Biochemist: A phenylalanine on one of the target's strands lies against the nanobody's CDR2 loop, beside a helix bearing both greasy and acidic side chains. The target is a TfoX N-terminal domain-containing protein from a Gammaproteobacteria bacterium.

The target sequence is: MTISPGHEQFVEYVVDLSQVIGPVYSKRMFGGHGIFLEGVMFGLVFNSTLYFKVDSDSRERYVSRGLDPFSYERKGKTTNLNYYQAPEEVLDDLNHERLE

The starting nanobody is: QVQLVETGGGLVQAGGSLRLSCAASGNTSNIKGQGWFRQAPGKQRELVAAILLKVFEIYADSVKGRFTISRDNTKGSVYLQMNSLKPEDTAVYYCAAEQRLGRGQYERYWGRGTQVTVSS

A model of the two together, with the target as the first chain:
């Protein structure tokens, strides 16, 4: 899978905006990029779409809005990760900042 | 260019609650990450909680389930609700904000801090 130039720029933007919590970095994975702090992945960017890691307390906020989990296929089976699509307003705000 | 002012600190007994507030003024455009840090005597400043992109909350393991970060979208103020306080939460709490100035360019601002003291 070829990662588009816009995807790479978006990943850099997400990393830049996350620095308030510490030395955030990215690594290629799952056909996109994982977003990490101190070895712990909290975000995922795939096909220029940002996903956030959820837990039992936060998952409902995403599910109730109809946001989908990130999934991938291996050996014909679909596996869902505990990462949900960022709300649309976050993505719009990020795209506006990226274009500037 | 951005000024951050913390309020709400004080002395409280273990098990009690405090609510910290952080007001931002000046040129506050393009602030996308905001958070709370704390520094106890003899220790390094550590992240307590942050809110990224106005919606995504991150907490230090030591405060999960006890502390809640929130944001007033109208004022851009950030809050930290601290419940079930413990003596080990005693520290100076600092508000932080990150302003993106351009691609790969950002600046971090800090408040002066507010003391939280939790007695046993």
């Amino acid at each position: 899978m070829t990662i588009s130039p816009g995807h790479e720029q978006f990943v850099e933007y997400v990393v830049d905006l996350s620095q308030v919590i510490g030395p955030v970095y990215s690594k290629r994975m799952f056909g996109g990029h994982g977003i990490f702090l101190e070895g712990v992945m909290f975000g995922l960017v795939f096909n220029s779409t940002l996903y956030f890691k959820v837990d039992s307390d936060s998952r409902e906020r995403y599910v109730s809005r109809g946001l989908d989990p990130f999934s991938y296929e291996r050996k014909g089976k679909t596996t869902n990760l505990n990462y949900y699509q960022a709300p649309e307003e976050v993505l719009d705000d990020l795209n506006h900042e990226r274009l500037e | 260019q951005v000024q951050l002012v913390e309020t709400g600190g004080g002395l409280v007994q273990a098990g009690g609650s405090l609510r910290l507030s952080c007001a931002a003024s000046g040129n506050t455009s393009n602030i996308k990450g905001q958070g709370w840090f704390r520094q106890a005597p003899g220790k390094q400043r550590e992240l307590v909680a942050a809110i990224l992109l106005k919606v995504f909350e991150i907490y230090a393991d030591s405060v999960k389930g006890r502390f809640t970060i929130s944001r007033d979208n109208t004022k851009g103020s950030v809050y930290l609700q601290m419940n079930s306080l413990k003596p080990e939460d005693t520290a100076v709490y600092y508000c932080a904000a990150e302003q993106r100035l351009g691609r790969g360019q950002y600046e971090r601002y800090w408040g002066r801090g507010t003391q939280v003291t939790v007695s046993s």

Structural biologist: Every structure and binding effect here is a computer prediction, not a measurement. Numbering is sequential along each chain, with no antibody scheme. Initially, CDR2 covers target L17, I21, F42 and F52, while CDR3 follows the target helix from E12 to V20.

Biochemist: What does F56→Y do in the binder's CDR2?

Structural biologist: Predicted binding is improved. The ring still rests on target F42 and F52, and the residue gains a hydrogen bond to the backbone of target K53. The added hydroxyl probably anchors a ring that already fits. This candidate becomes the parent sequence, on which new mutations are made.

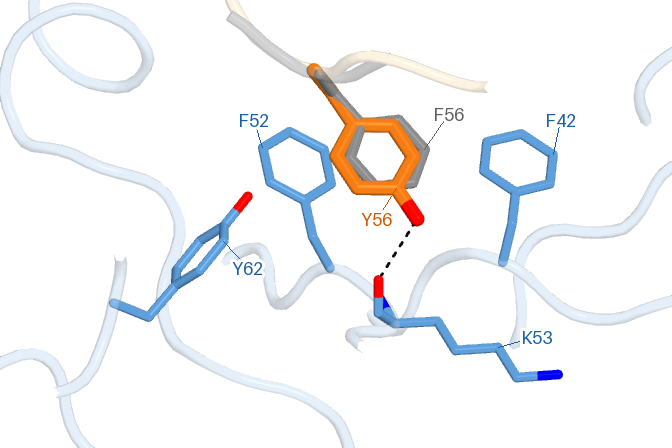
F56→Y near target F42, F52 and K53, with the old side chain gray, the new one orange and target residues blue. In every panel, a dashed line is a polar contact in that particular model; the description keeps to bonds found in a majority of the models.

Biochemist: What about V55→N and Y56→V in CDR2, with Y106→Q in CDR3?

Structural biologist: Predicted affinity falls sharply, and no reliable complex emerges. In the parent sequence, V55 touches target F52, E89 and V90, Y56 lies on the target's phenylalanines, and Y106 hydrogen-bonds to target Q19. Losing hydrophobic surface is a plausible cause, but no single mutation can be blamed.

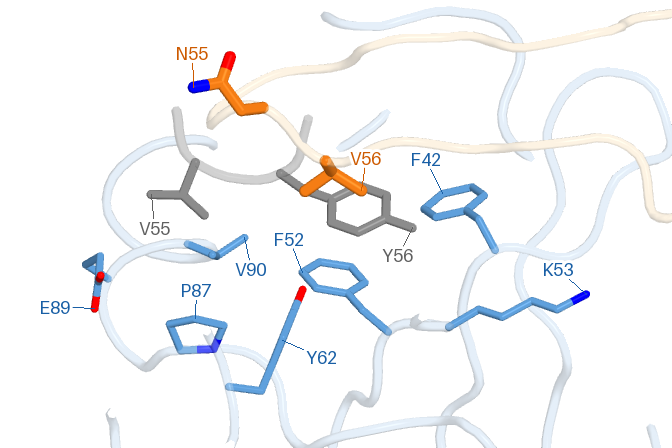
Y56→V and V55→N with target F42, F52, K53, E89 and V90.

Biochemist: And I58→M, also in CDR2?

Structural biologist: It is predicted to strengthen binding. In the parent sequence the isoleucine contacts only target F42, whereas methionine reaches target I21 too. Its longer, flexible chain seems suited to spanning strand and helix. M58 is carried forward.

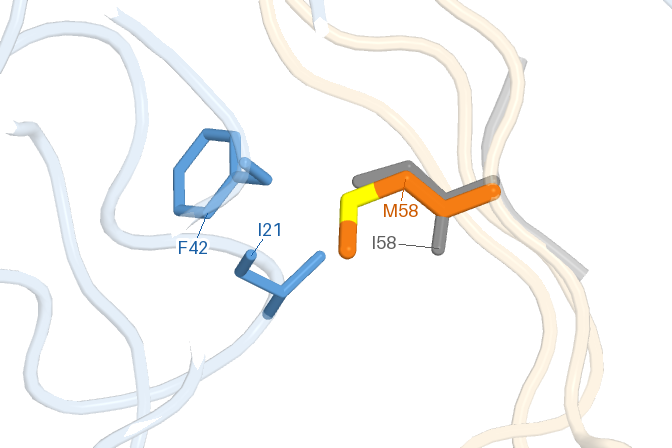
I58→M beside target I21 and F42.

Biochemist: How does Y56→L fare?

Structural biologist: Predicted binding is greatly reduced, with no dependable placement of the nanobody. Leucine is hydrophobic, but it offers neither a flat ring for target F42 and F52 nor a hydroxyl for the target K53 backbone. Y56 stays.

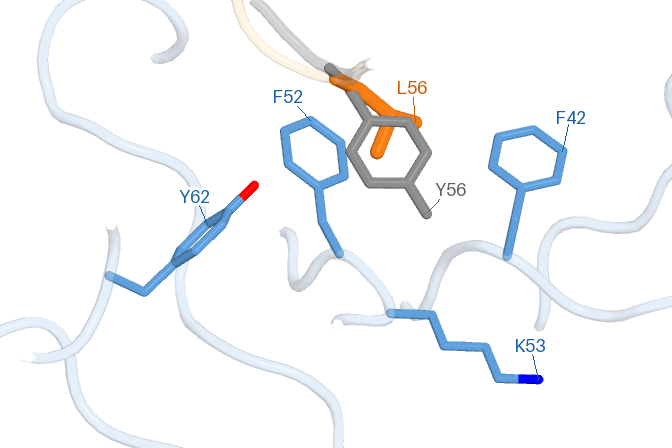
Y56→L among target F42, F52, K53 and Y62.

Biochemist: Suppose Y56→L comes with G33→S in CDR1 and K54→R in CDR2?

Structural biologist: The calculation disfavors that candidate, though it does yield a complex. Binder S33 adds a hydrogen bond to the target L17 backbone, and R54 only grazes the target. L56 touches both target phenylalanines but lacks the bond to target K53, and binder K32 loses its salt bridge to target E97. The missing tyrosine is a likely liability. None of these mutations is kept.

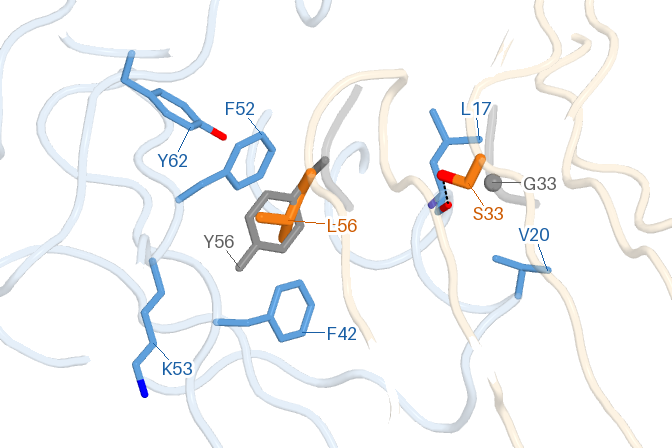
Y56→L and G33→S with target L17, V20, F42 and F52.

Biochemist: What happens with E98→L in CDR3?

Structural biologist: Predicted affinity falls, so the parent sequence stands. Either side chain lies against target L17, Q19 and V20, but only glutamate hydrogen-bonds to the backbone of the latter two. In this background, extra hydrophobicity apparently fails to repay that loss.

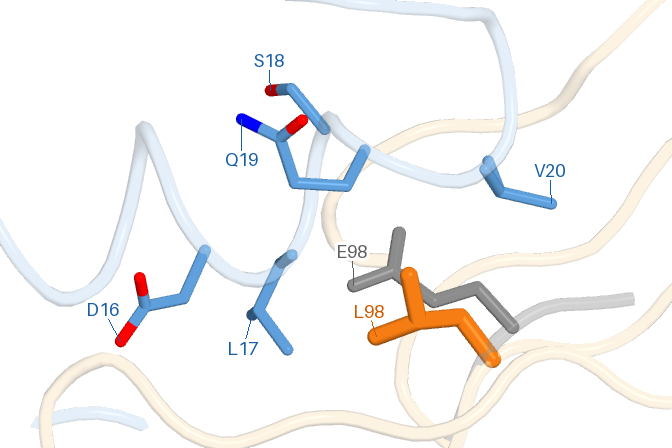
E98→L beside target L17, Q19 and V20.

Biochemist: And K54→R alone?

Structural biologist: Predicted binding is unchanged. Arginine forms a salt bridge with target D93, which lysine only brushes here. Surface ion pairs often gain little because water already solvates both charges well. K54 remains.

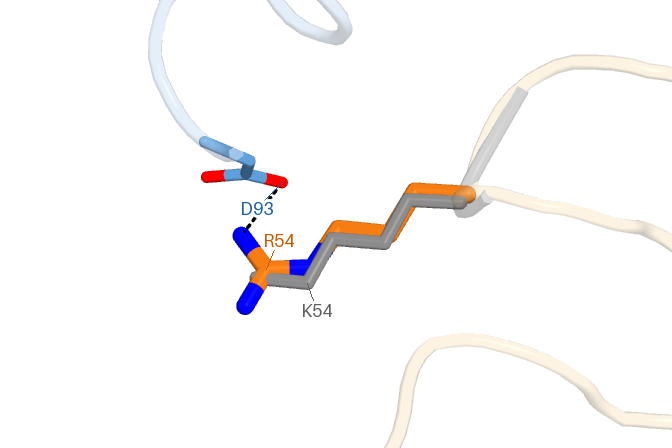
K54→R next to target D93.

Biochemist: What of N30→S and G33→S in CDR1, combined with E98→L?

Structural biologist: This combination is favored by the calculation. Where glycine hardly reaches the target, S33 hydrogen-bonds to the target L17 backbone and nestles against target V20. Binder L98 keeps the packing of glutamate without its hydrogen bonds, and S30 makes no lasting contact. Since E98→L alone is disfavored, its effect is either outweighed or altered by its companions. All three enter the parent sequence.

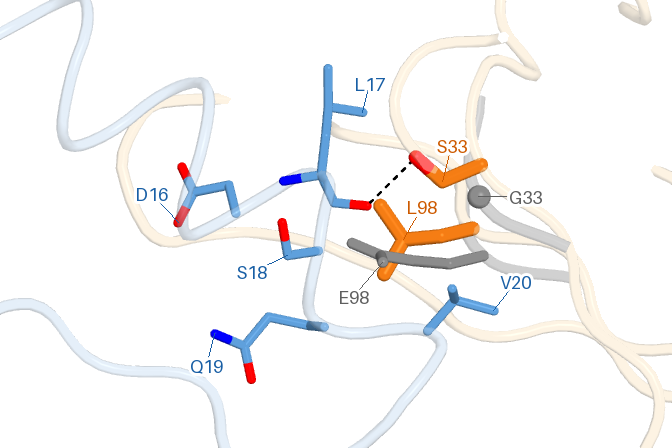
E98→L and G33→S along target residues D16 to V20.

Biochemist: How does K54→R behave in that background?

Structural biologist: Predicted affinity holds level. Lysine now makes the salt bridge to target D93 itself, so arginine merely supplies the same charge and is not adopted.

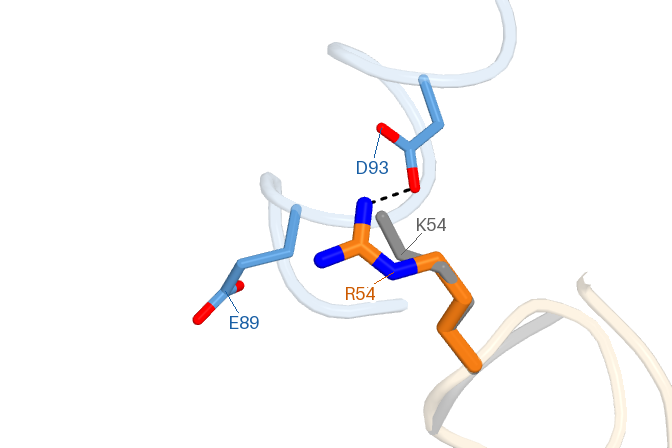
K54→R with target E89 and D93.

Biochemist: What does Y106→K do?

Structural biologist: It leaves predicted binding about the same. Lysine preserves the contacts with target D16 and Q19 and adds a salt bridge to D16, but the backbone of binder G104 loses its hydrogen bond to that same aspartate. The changes may cancel, and Y106 stays.

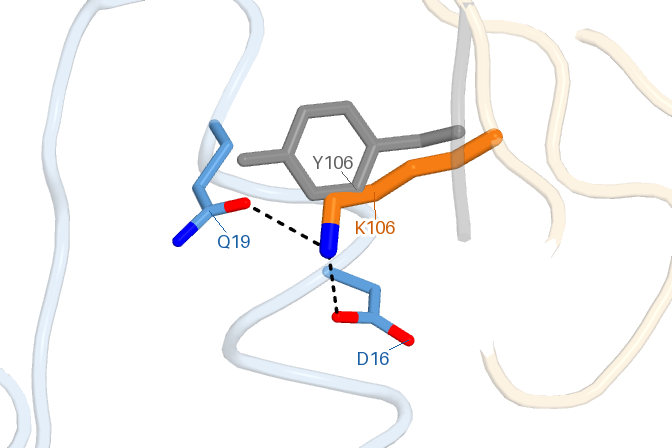
Y106→K beside target D16 and Q19.

Biochemist: And S33→F?

Structural biologist: That is predicted to weaken binding severely. The serine's contacts with target L17 and V20 disappear, and the nanobody docks differently, with F33 against target I21 and L37. I infer that the original arrangement has no room for a ring so near the helix.

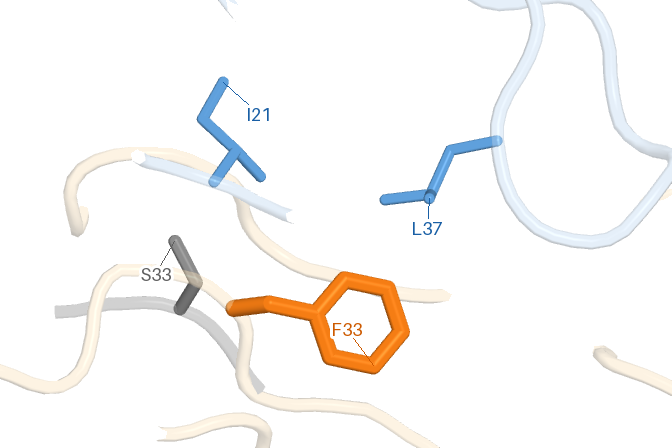
S33→F with target I21 and L37, the parent binder overlaid on the candidate's pose.

Biochemist: What about L53→R in CDR2?

Structural biologist: It is strongly disfavored by the calculation, which finds no convincing bound arrangement. Binder L53 sits against target L17 and F52. Arginine would presumably bury a charge in that greasy patch, even though acidic target residues lie nearby.

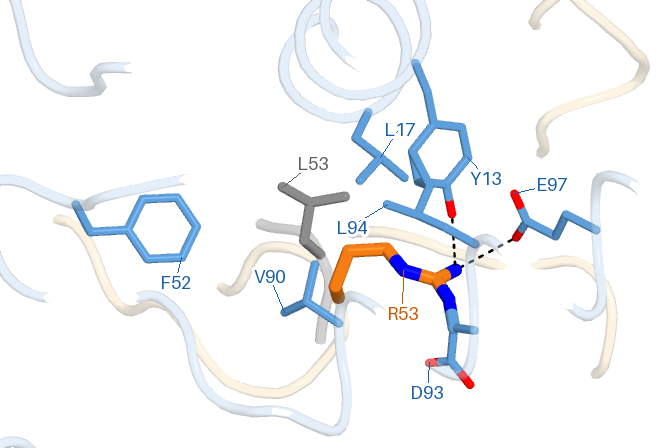
L53→R amid target L17, F52, D93 and E97.

Biochemist: And at its neighbor, L52→Y?

Structural biologist: Predicted affinity drops steeply. Leucine fits against target S18, I21 and F42. Tyrosine gives up target I21, while touching target L17 and F52 and hydrogen-bonding to target S18 and the V14 backbone. Those contacts do not explain the drop, though crowding or the cost of burying a hydroxyl might. L52 is retained.

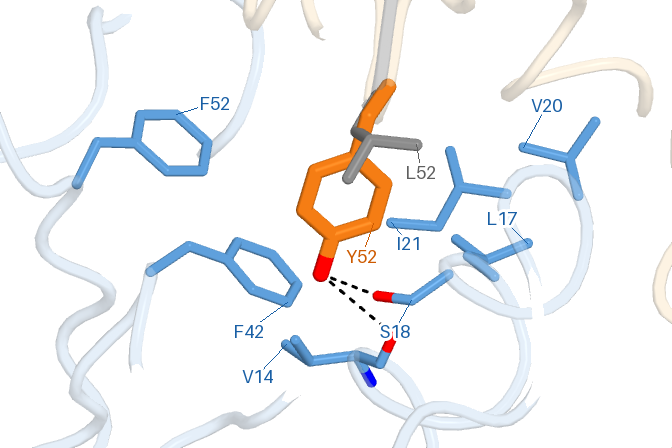
L52→Y among target V14, L17, S18, I21, F42 and F52.

Biochemist: What does the reversion S33→G do?

Structural biologist: Predicted binding is reduced. Glycine loses the hydrogen bond to the target L17 backbone and most of the contact with target V20. Because binder S30 and L98 are still present, this isolates a contribution from the serine, which stays.

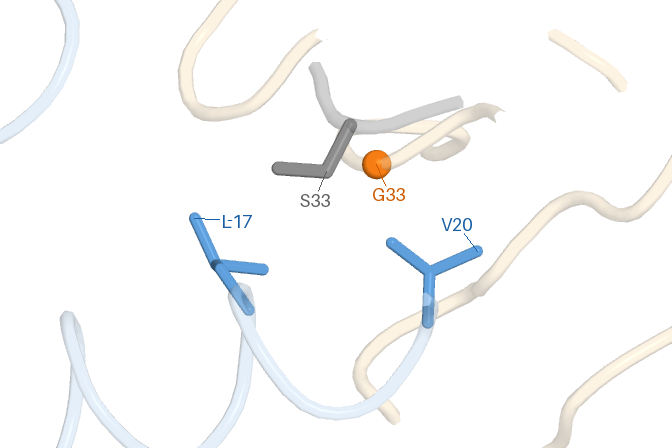
S33→G beside target L17 and V20.

Biochemist: How about Y106→F?

Structural biologist: The calculation has no real preference. Phenylalanine still leans on target Q19, but loses the hydrogen bond to it and the contact with target D16. This hydroxyl seems dispensable, although the parent sequence keeps it.

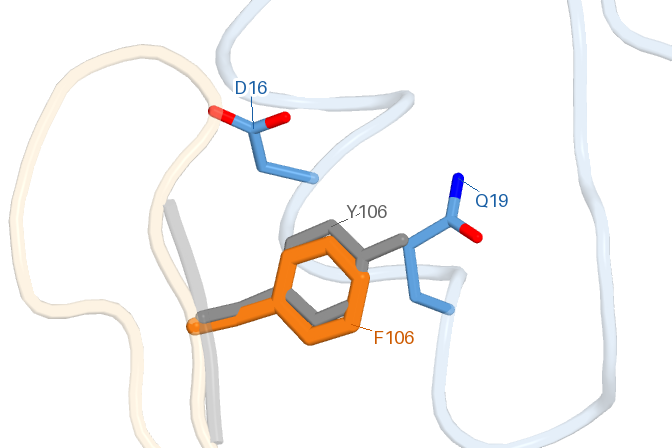
Y106→F with target D16 and Q19.

Biochemist: And G102→L in CDR3?

Structural biologist: Predicted binding is unchanged. Both residues merely skim target D16, so the added side chain probably has little to engage. Glycine remains.

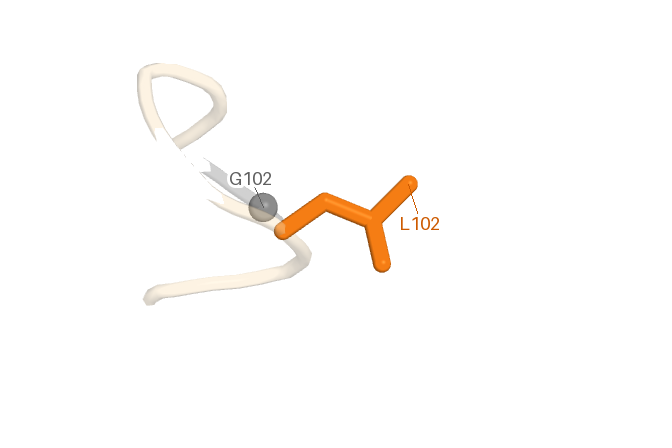
G102→L, with no target residue near enough to draw.

Biochemist: What if L52→Y is combined with R100→F and R108→Y in CDR3?

Structural biologist: Predicted binding is far weaker, and the complex cannot be placed with confidence. In the parent sequence, R100 lies along target Y13 and L17 and pairs with target D16, while R108 hydrogen-bonds to the target Q19 backbone. L52→Y is already strongly disfavored alone, so the cost of replacing either arginine is unknown.

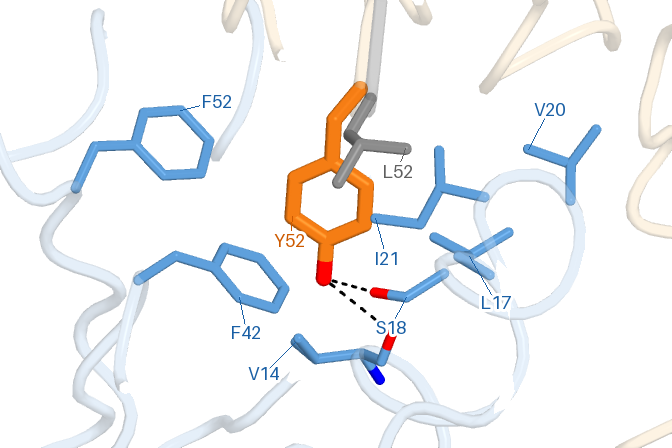
L52→Y from this candidate, with target S18, I21, F42 and F52.

Biochemist: What does R108→K do?

Structural biologist: Predicted affinity stays about where it is. Lysine keeps the hydrogen bond to the target Q19 backbone and also touches target V20. Either long donor appears adequate, and R108 is left in place.

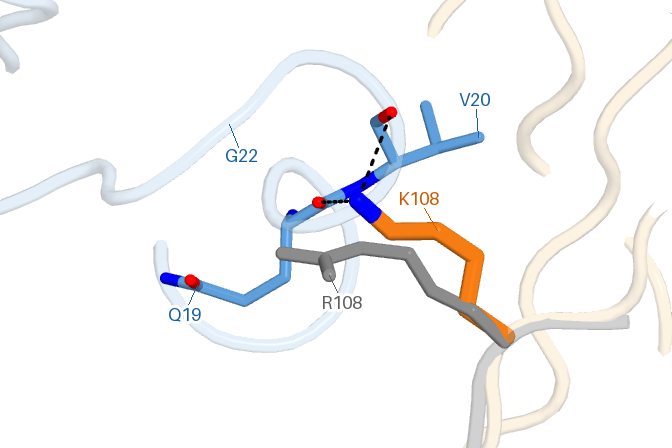
R108→K near target Q19, V20 and G22.

Biochemist: And Y106→V?

Structural biologist: Predicted binding is essentially unchanged, so the mutation is not kept. Valine contacts target D16 and Q19 without the hydrogen bond, suggesting that this position needs no aromatic ring either.

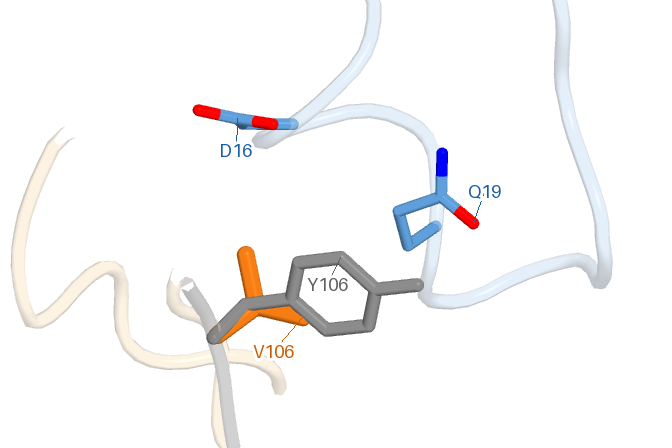
Y106→V beside target D16 and Q19.

Biochemist: Which design comes out best overall?

Structural biologist: The one carrying N30→S, G33→S, F56→Y, I58→M and E98→L, whose predicted binding is greatly improved over the start.

Its sequence is: QVQLVETGGGLVQAGGSLRLSCAASGNTSSIKSQGWFRQAPGKQRELVAAILLKVYEMYADSVKGRFTISRDNTKGSVYLQMNSLKPEDTAVYYCAALQRLGRGQYERYWGRGTQVTVSS

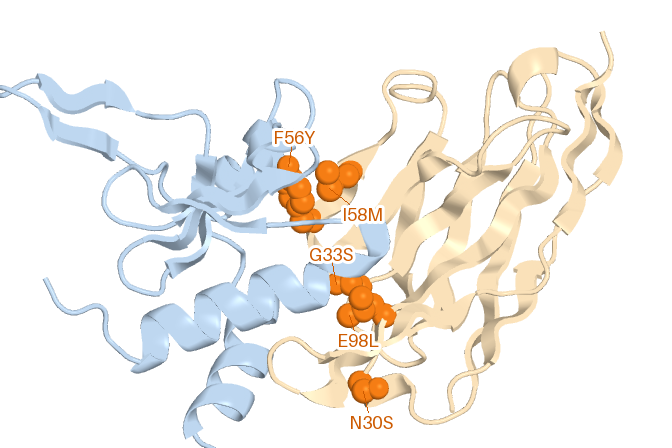
The final complex, with the target pale blue, the binder pale orange and side chains that differ from the start as orange spheres.

Biochemist: So what does this target want from a binder?

Structural biologist: The predictions favor a closely fitted hydrophobic CDR2 over target L17, I21, F42 and F52. On the binder, that means leucines at 52 and 53, methionine at 58, and tyrosine at 56, which combines ring packing with a bond to the target backbone. They also favor a small hydrogen-bonding serine at binder position 33, against the helix. L98 is favored only in company with S30 and S33.

Around that core, binder K54, R100 and R103 pair with target D93, D16 and E12 respectively, though their individual worth is not established. Binder position 106 accepts varied side chains, 102 accepts leucine, and 54 and 108 take either lysine or arginine.

The predictions argue against a bulky ring at binder position 33 or 52, arginine at 53, and an aliphatic replacement at 56. Extra salt bridges at the rim bring no computed gain, so the preference is for a snug core supported by hydrogen bonds to the target backbone.